The target is a DUF6894 family protein from Mesorhizobium.

Target sequence: MPRFFFDLADDGEIHPDTEGVDLPTLESVENEATRALLEIVKDQKSHGFREVAFRVRDQASQLFVVKVTFELSREVRDG

Starting nanobody, numbered sequentially along the chain: QVQLQESGGGLVQAGGSLRLSCAASGRTPSSFYIGWFRQAPGTEREFVAAISRSDGSTYYADSVKGRFTISIDKAKNTVYLQMNSLKPEDTAVYYCAAGFSFRRDYLIRYWGQGTQVTVSS

Predicted structure:
Amino acid sequence: MPRFFFDLADDGEIHPDTEGVDLPTLESVENEATRALLEIVKDQKSHGFREVAFRVRDQASQLFVVKVTFELSREVRDG
Amino acid sequence: QVQLQESGGGLVQAGGSLRLSCAASGRTPSSFYIGWFRQAPGTEREFVAAISRSDGSTYYADSVKGRFTISIDKAKNTVYLQMNSLKPEDTAVYYCAAGFSFRRDYLIRYWGQGTQVTVSS
Repeated sequence: MPRFFFDLADDGEIHPDTEGVDLPTLESVENEATRALLEIVKDQKSHGFREVAFRVRDQASQLFVVKVTFELSREVRDG
Repeated sequence: QVQLQESGGGLVQAGGSLRLSCAASGRTPSSFYIGWFRQAPGTEREFVAAISRSDGSTYYADSVKGRFTISIDKAKNTVYLQMNSLKPEDTAVYYCAAGFSFRRDYLIRYWGQGTQVTVSS
């Protein structure tokens, strides 16, 4: 079964995945990376703006990037 | 790059206490959780406790609630696990871990080498 590595980019820093996960198809890798990235954003405190990405690779090359951008903008109220 | 160094393990009698320390070196993102997992022989590694670096929220496995307390000294970049009312079933190798979530093992980015805790009756 192929092994894929989910390197995380957060606030300009790359945090390498040295362990990886075995998944059967590229479609399953895309789905897993998307689910995991959304879970990271859901579990974190809202900060008004947050951008995180998985840079997914196998042992040979980078395959794709999935990115979530969260933004909370508040309307200013005259008070 | 983050390096994790555990200390504080040892042999203790049931009902006793130990405090584990995990010193983190390098830049640790504010979005990280730092926490503890344990593994006894013949079992899978299990979650024990975690603390969020962003807001200090704490999370515990049901088996340790009320007995273990996780805390962080941000100035020393060190996480502590105070283990009280220890039981023989708490015997395990305890691993410090740091990552973006404790829900999935592959979201943990850094592991310590482990420290043995042995609780005798």

Every structure and every effect on binding described here comes from computation, not experiment.

## Variant 1: position 32

Following F to K at position 32, the complex is predicted to be about equally stable. The CDR1 phenylalanine only grazes target H15, whereas lysine hydrogen-bonds to the backbone of target D43 and rests against Q44. Binder S30 gains hydrogen bonds and P29 loses its packing on H15, so the changes may cancel. The starting design remains the baseline.

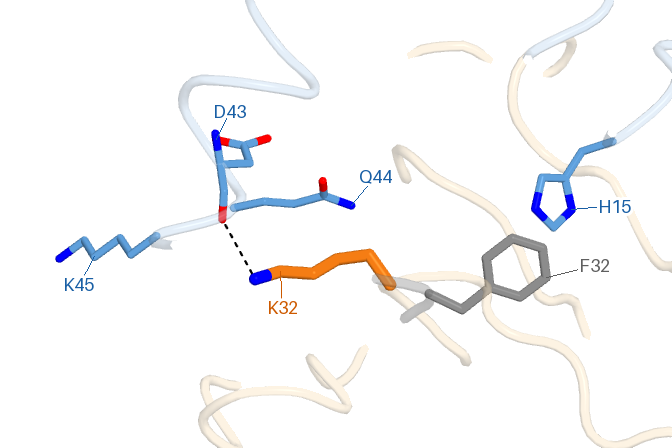
F to K at position 32, with the old side chain gray, the new one orange, and target H15, D43, Q44 and K45 blue. Each close-up shows one of several predicted models, with close polar atoms joined by dashes; the text goes by what most predictions agree on, which may be fewer bonds.

## Variant 2: positions 103, 106 and 109

Following R to Y at position 103, Y to H at 106 and R to W at 109, the nanobody is predicted to bind more weakly. In the baseline, these CDR3 residues supply a salt bridge to target D43, packing around F6 and V21, and hydrogen bonds to the F6 and H15 backbone, respectively. The variant cannot be placed reliably, so I can't apportion blame.

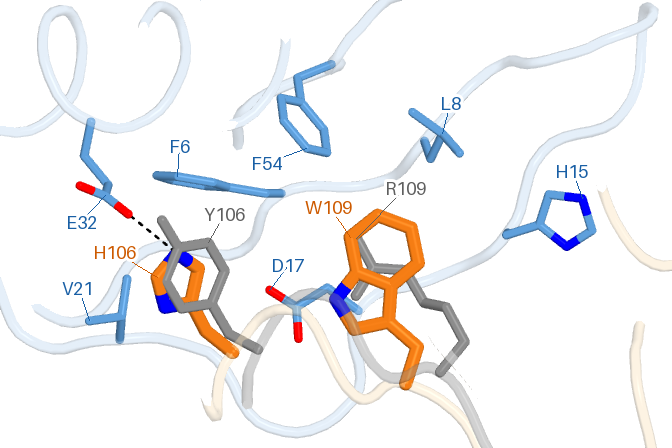
R to W at 109 and Y to H at 106, with target F6, H15, D17, V21 and E32.

## Variant 3: positions 29, 100 and 104

As I read the prediction, P to Y at position 29, F to L at 100 and R to Y at 104 are together a loss for binding. Binder P29 lies against target H15, F100 covers L8, H15 and I40, and R104 pairs with E32 and E39. Removing that positive charge from an acidic helix could be costly, but the new pose is uncertain and no mutation is isolated.

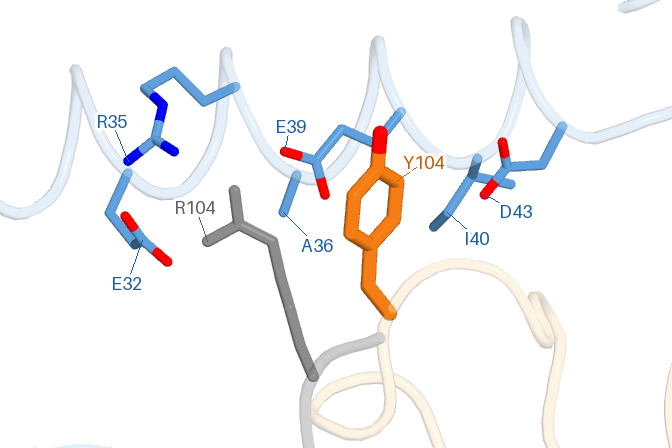
R to Y at 104, laid onto the baseline pose, with target E32, R35, A36 and E39.

## Variant 4: position 106

With Y to L at position 106, the modelled interface binds about the same. Leucine gives up the hydrogen bond to target E32 and the packing on V21 and A36, but stays against F6 and E32 and reaches F54. Hydrophobic contact apparently suffices here. The baseline stands.

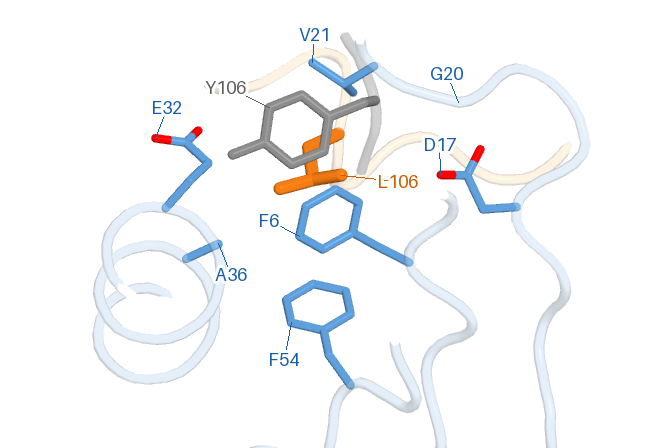
Y to L at 106, with target F6, V21, E32, A36 and F54.

## Variant 5: position 103

Following R to Y at position 103 alone, the complex is predicted to be less stable. Neutral tyrosine cannot replace the arginine's salt bridge to target D43, and no dependable pose emerges. This mutation could account for the loss in variant 2, though that does not clear its companions.

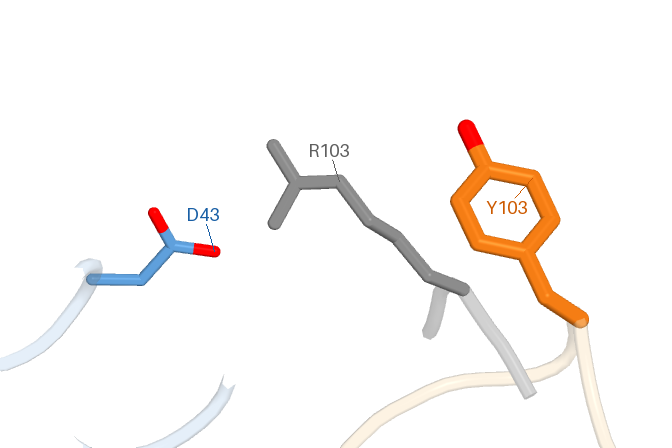
R to Y at 103, with target D43.

## Variant 6: positions 31, 103 and 110

Following S to N at position 31, R to K at 103 and Y to R at 110, the nanobody is expected to bind about as strongly as before. Asparagine keeps the serine's hydrogen bond to target D10 and adds bonding to Q44, while position 110 loses only a faint touch on H15. Lysine preserves the salt bridge to D43, suggesting that charge is what counts at 103. None is carried forward.

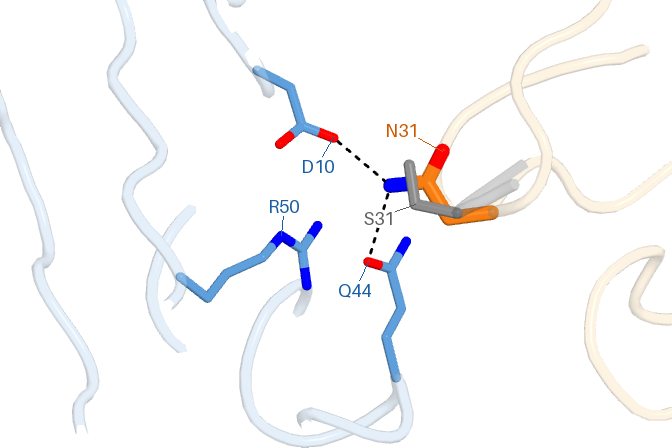
S to N at 31, with target D10, Q44 and R50.

## Variant 7: position 31

The way I see it, S to Y at position 31 is a non-event for predicted binding. Tyrosine still hydrogen-bonds to target D10 and lies against Q44, and it adds packing on D10 and R50. The extra contact brings no clear benefit, so the baseline is unchanged.

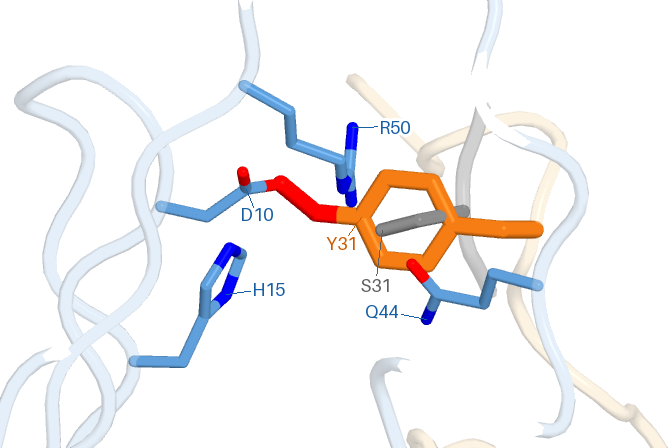
S to Y at 31, with target D10, H15, Q44 and R50.

## Variant 8: positions 31, 105 and 106

With S to Y at position 31, D to P at 105 and Y to H at 106, the modelled interface binds better. Binder Y31 adds a backbone hydrogen bond to target Q44. H106 keeps the packing on F6, V21 and E32 and the hydrogen bond to E32, but leaves A36. Proline has no lasting contact, though it may stiffen CDR3 and it removes an acid near target E19. No single mutation can take the credit, and all three enter the baseline.

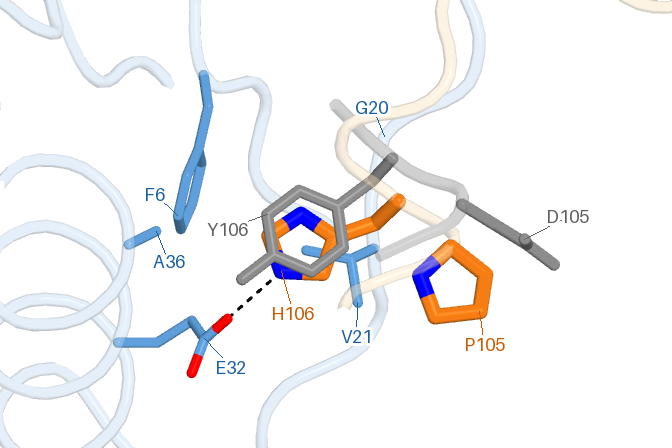
Y to H at 106 and D to P at 105, with target F6, V21, E32 and A36.

## Variant 9: position 32

Following F to Y at position 32, the complex is predicted to be more stable. Where phenylalanine merely brushed target H15, tyrosine settles against L8, I40 and Q44 and takes over the hydrogen bond to D10 from binder Y31. The hydroxyl probably anchors the ring on this hydrophobic patch. This becomes the baseline.

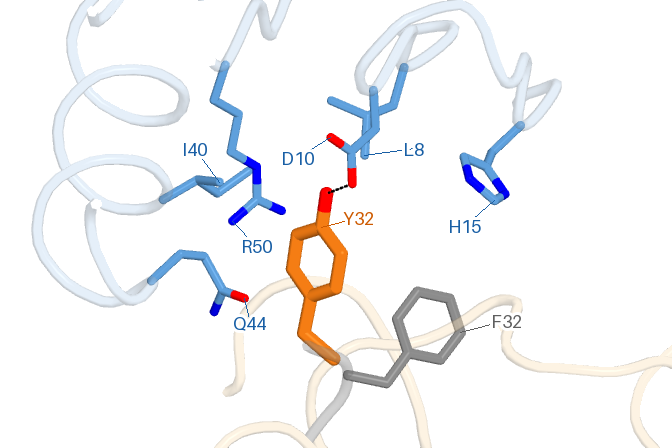
F to Y at 32, with target L8, D10, H15, I40 and Q44.

## Variant 10: position 33

Following Y to A at position 33, the nanobody is predicted to bind much more weakly. The tyrosine hydrogen-bonds to target D43, while alanine makes no sustained contact. That is a large penalty for the contact involved, so I suspect the ring also supports the neighbouring binder loops.

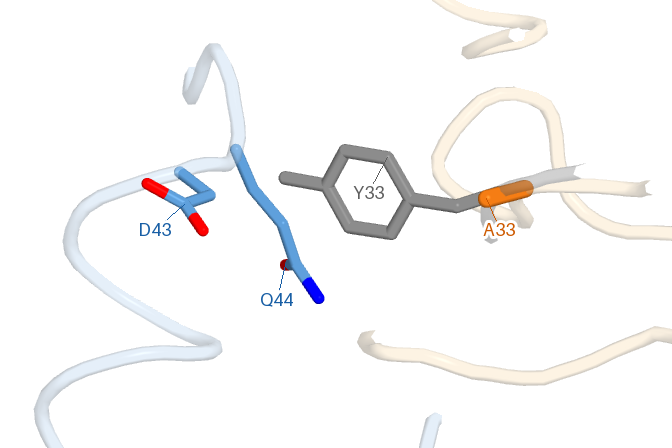
Y to A at 33, with target D43 and Q44.

## Variant 11: positions 32, 33 and 109

To my eye, Y to N at position 32, Y to S at 33 and R to Q at 109 are a large predicted loss. They strip the rings from CDR1 and remove the charge with which binder R109 now pairs with target D17. Without a trustworthy pose, I can't separate the effects.

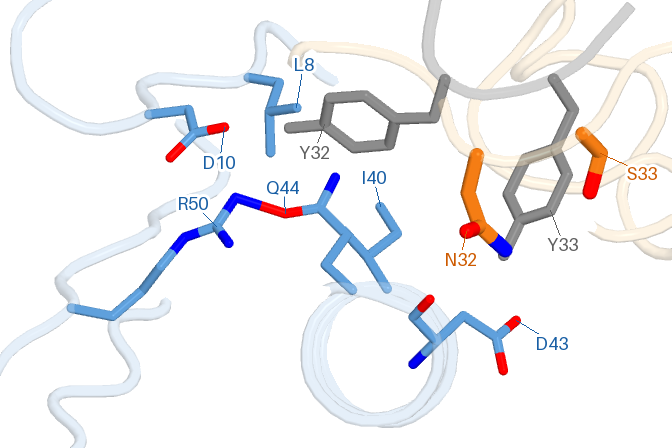
Y to N at 32 and Y to S at 33, with target L8, D10, I40, D43 and Q44.

## Variant 12: position 28

With T to I at position 28, the modelled interface binds far worse. Neither side chain holds a contact with the target, yet the pose shifts and binder Y32 loses target D10, I40 and Q44. Threonine may help shape CDR1, but its contacts offer no explanation.

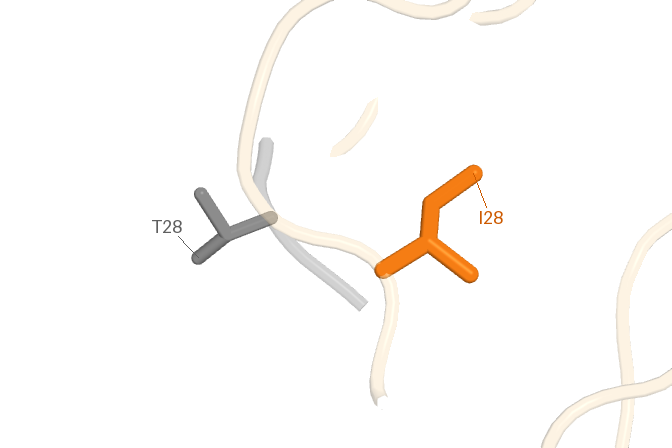
T to I at 28, with no target residue near enough to draw.

## Variant 13: positions 32, 33 and 106

Following Y to I at position 32, Y to A at 33 and H to R at 106, the complex is predicted to be much less stable. Binder H106 normally sits against target F6, V21 and E32, but this variant has no reliable pose to compare. The alanine is already very costly alone, so we learn little about the other mutations.

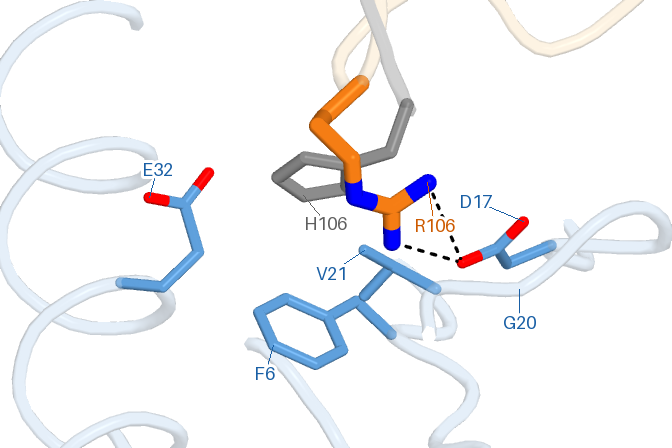
H to R at 106, with target F6, D17, V21 and E32.

## Variant 14: position 103

Following R to S at position 103, the nanobody is expected to bind more weakly. In this baseline the arginine forms salt bridges with target E39 and D43. Serine manages only a hydrogen bond to E39, apparently a poor substitute for charge pairing.

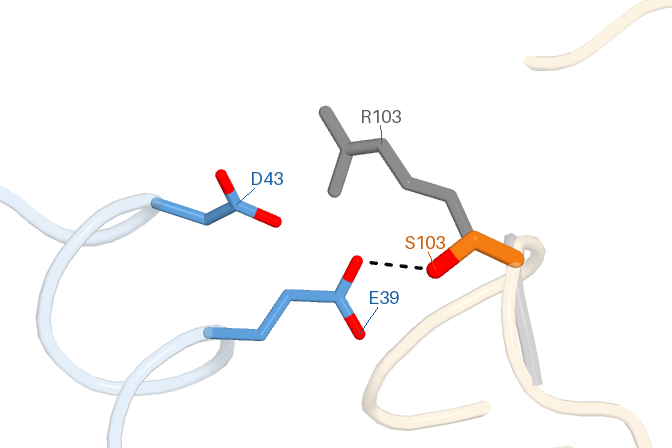
R to S at 103, with target E39 and D43.

## Variant 15: positions 33, 100 and 106

I read Y to A at position 33, F to Y at 100 and H to F at 106 as a large loss for predicted binding. Binder Y100 trades target H15 for I40, and F106 gains A36 but cannot hydrogen-bond to E32. Meanwhile, binder Y32 loses its hold on D10, I40 and Q44. Again, the alanine alone could explain the drop.

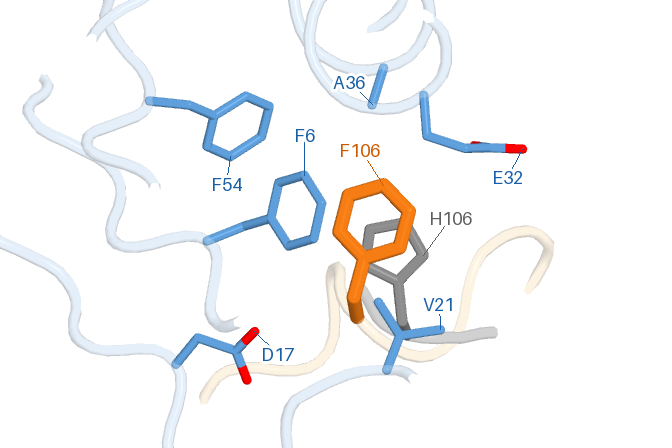
H to F at 106, with target F6, V21, E32 and A36.

## Variant 16: position 29

With P to K at position 29, the modelled interface binds better. Proline only skims target E13 and H15, whereas lysine forms a salt bridge with D11, the likely source of the gain. Binder Y33 loses its hydrogen bond to target D43, which suggests that bond is not its main contribution. The lysine joins the baseline.

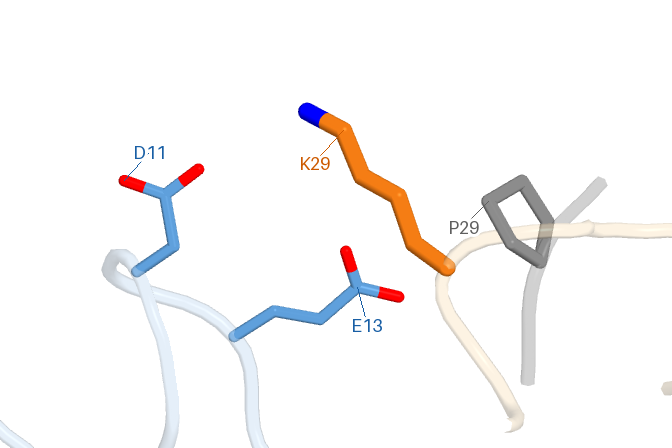
P to K at 29, with target D11 and E13.

## Variant 17: position 103

Following R to Y at position 103 on this baseline, the complex is predicted to be much less stable. Like serine, tyrosine swaps the salt bridges to target E39 and D43 for a hydrogen bond to E39. Binder S101 also loses E39 and Y32 loses L8, so the bulky ring may disturb its surroundings too.

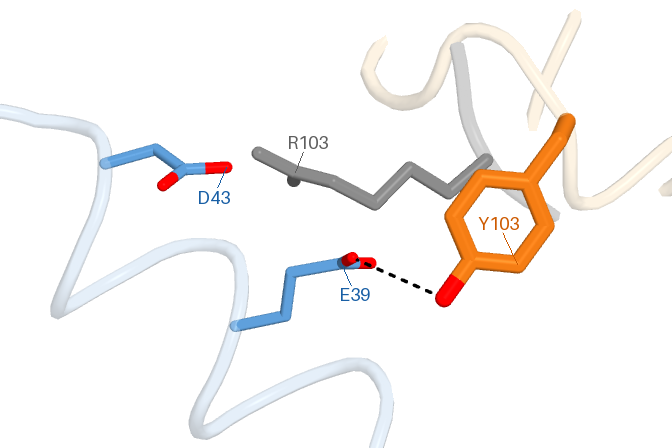
R to Y at 103, with target E39 and D43.

## Variant 18: position 32

Following Y to R at position 32, the nanobody is predicted to bind far more weakly. Arginine forms a salt bridge with target D10, but gives up the packing on L8 and I40. It also puts a positive charge beside target R50, to which the tyrosine now hydrogen-bonds. The ion pair apparently cannot make up for that.

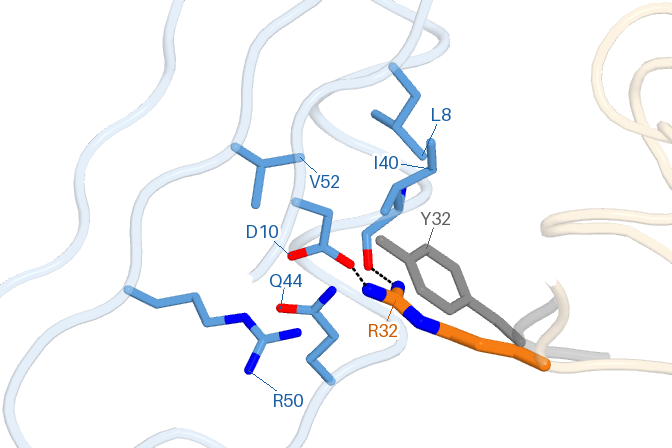
Y to R at 32, with target L8, D10, I40, Q44 and R50.

## What the predictions favor

The best design is variant 16, with a confidently modelled interface and far better predicted binding than the start. It carries P to K at position 29, S to Y at 31, F to Y at 32, D to P at 105 and Y to H at 106.

Final sequence: QVQLQESGGGLVQAGGSLRLSCAASGRTKSYYYIGWFRQAPGTEREFVAAISRSDGSTYYADSVKGRFTISIDKAKNTVYLQMNSLKPEDTAVYYCAAGFSFRRPHLIRYWGQGTQVTVSS

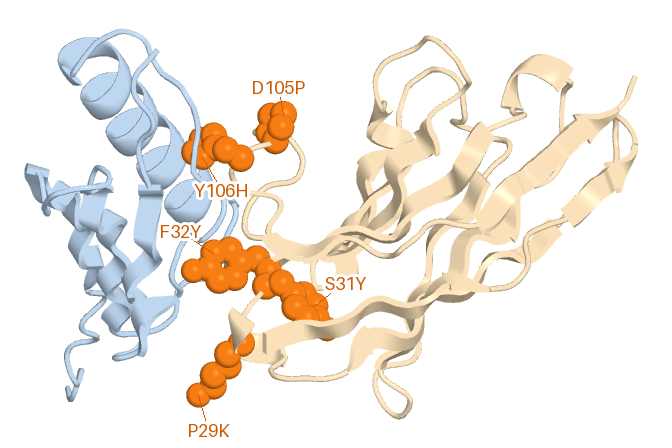
The final complex, with the target pale blue, the binder pale orange and the mutated side chains as orange spheres.

The predictions favor positive side chains facing this target's acids: binder K29 at D11 and R103 at E39 and D43. Binder R27 at E13, R104 at E32 and E39, and R109 at D17 fit the same pattern, though none is tested alone. Position 103 appears to need its charge, with lysine tolerated in combination.

Between these ion pairs, the models favor tyrosine at binder position 32, covering target L8 and I40 while hydrogen-bonding to D10 and R50. Binder F100 packs on target L8 and H15, and L107 on F54. Position 106, against target F6, accepts tyrosine, leucine or histidine in the settings tried, and position 31 is also permissive.

The changes to avoid are serine or tyrosine at 103, arginine at 32, alanine at 33 and isoleucine at 28. The last two suggest that predicted binding also depends on residues with little direct hold on the target.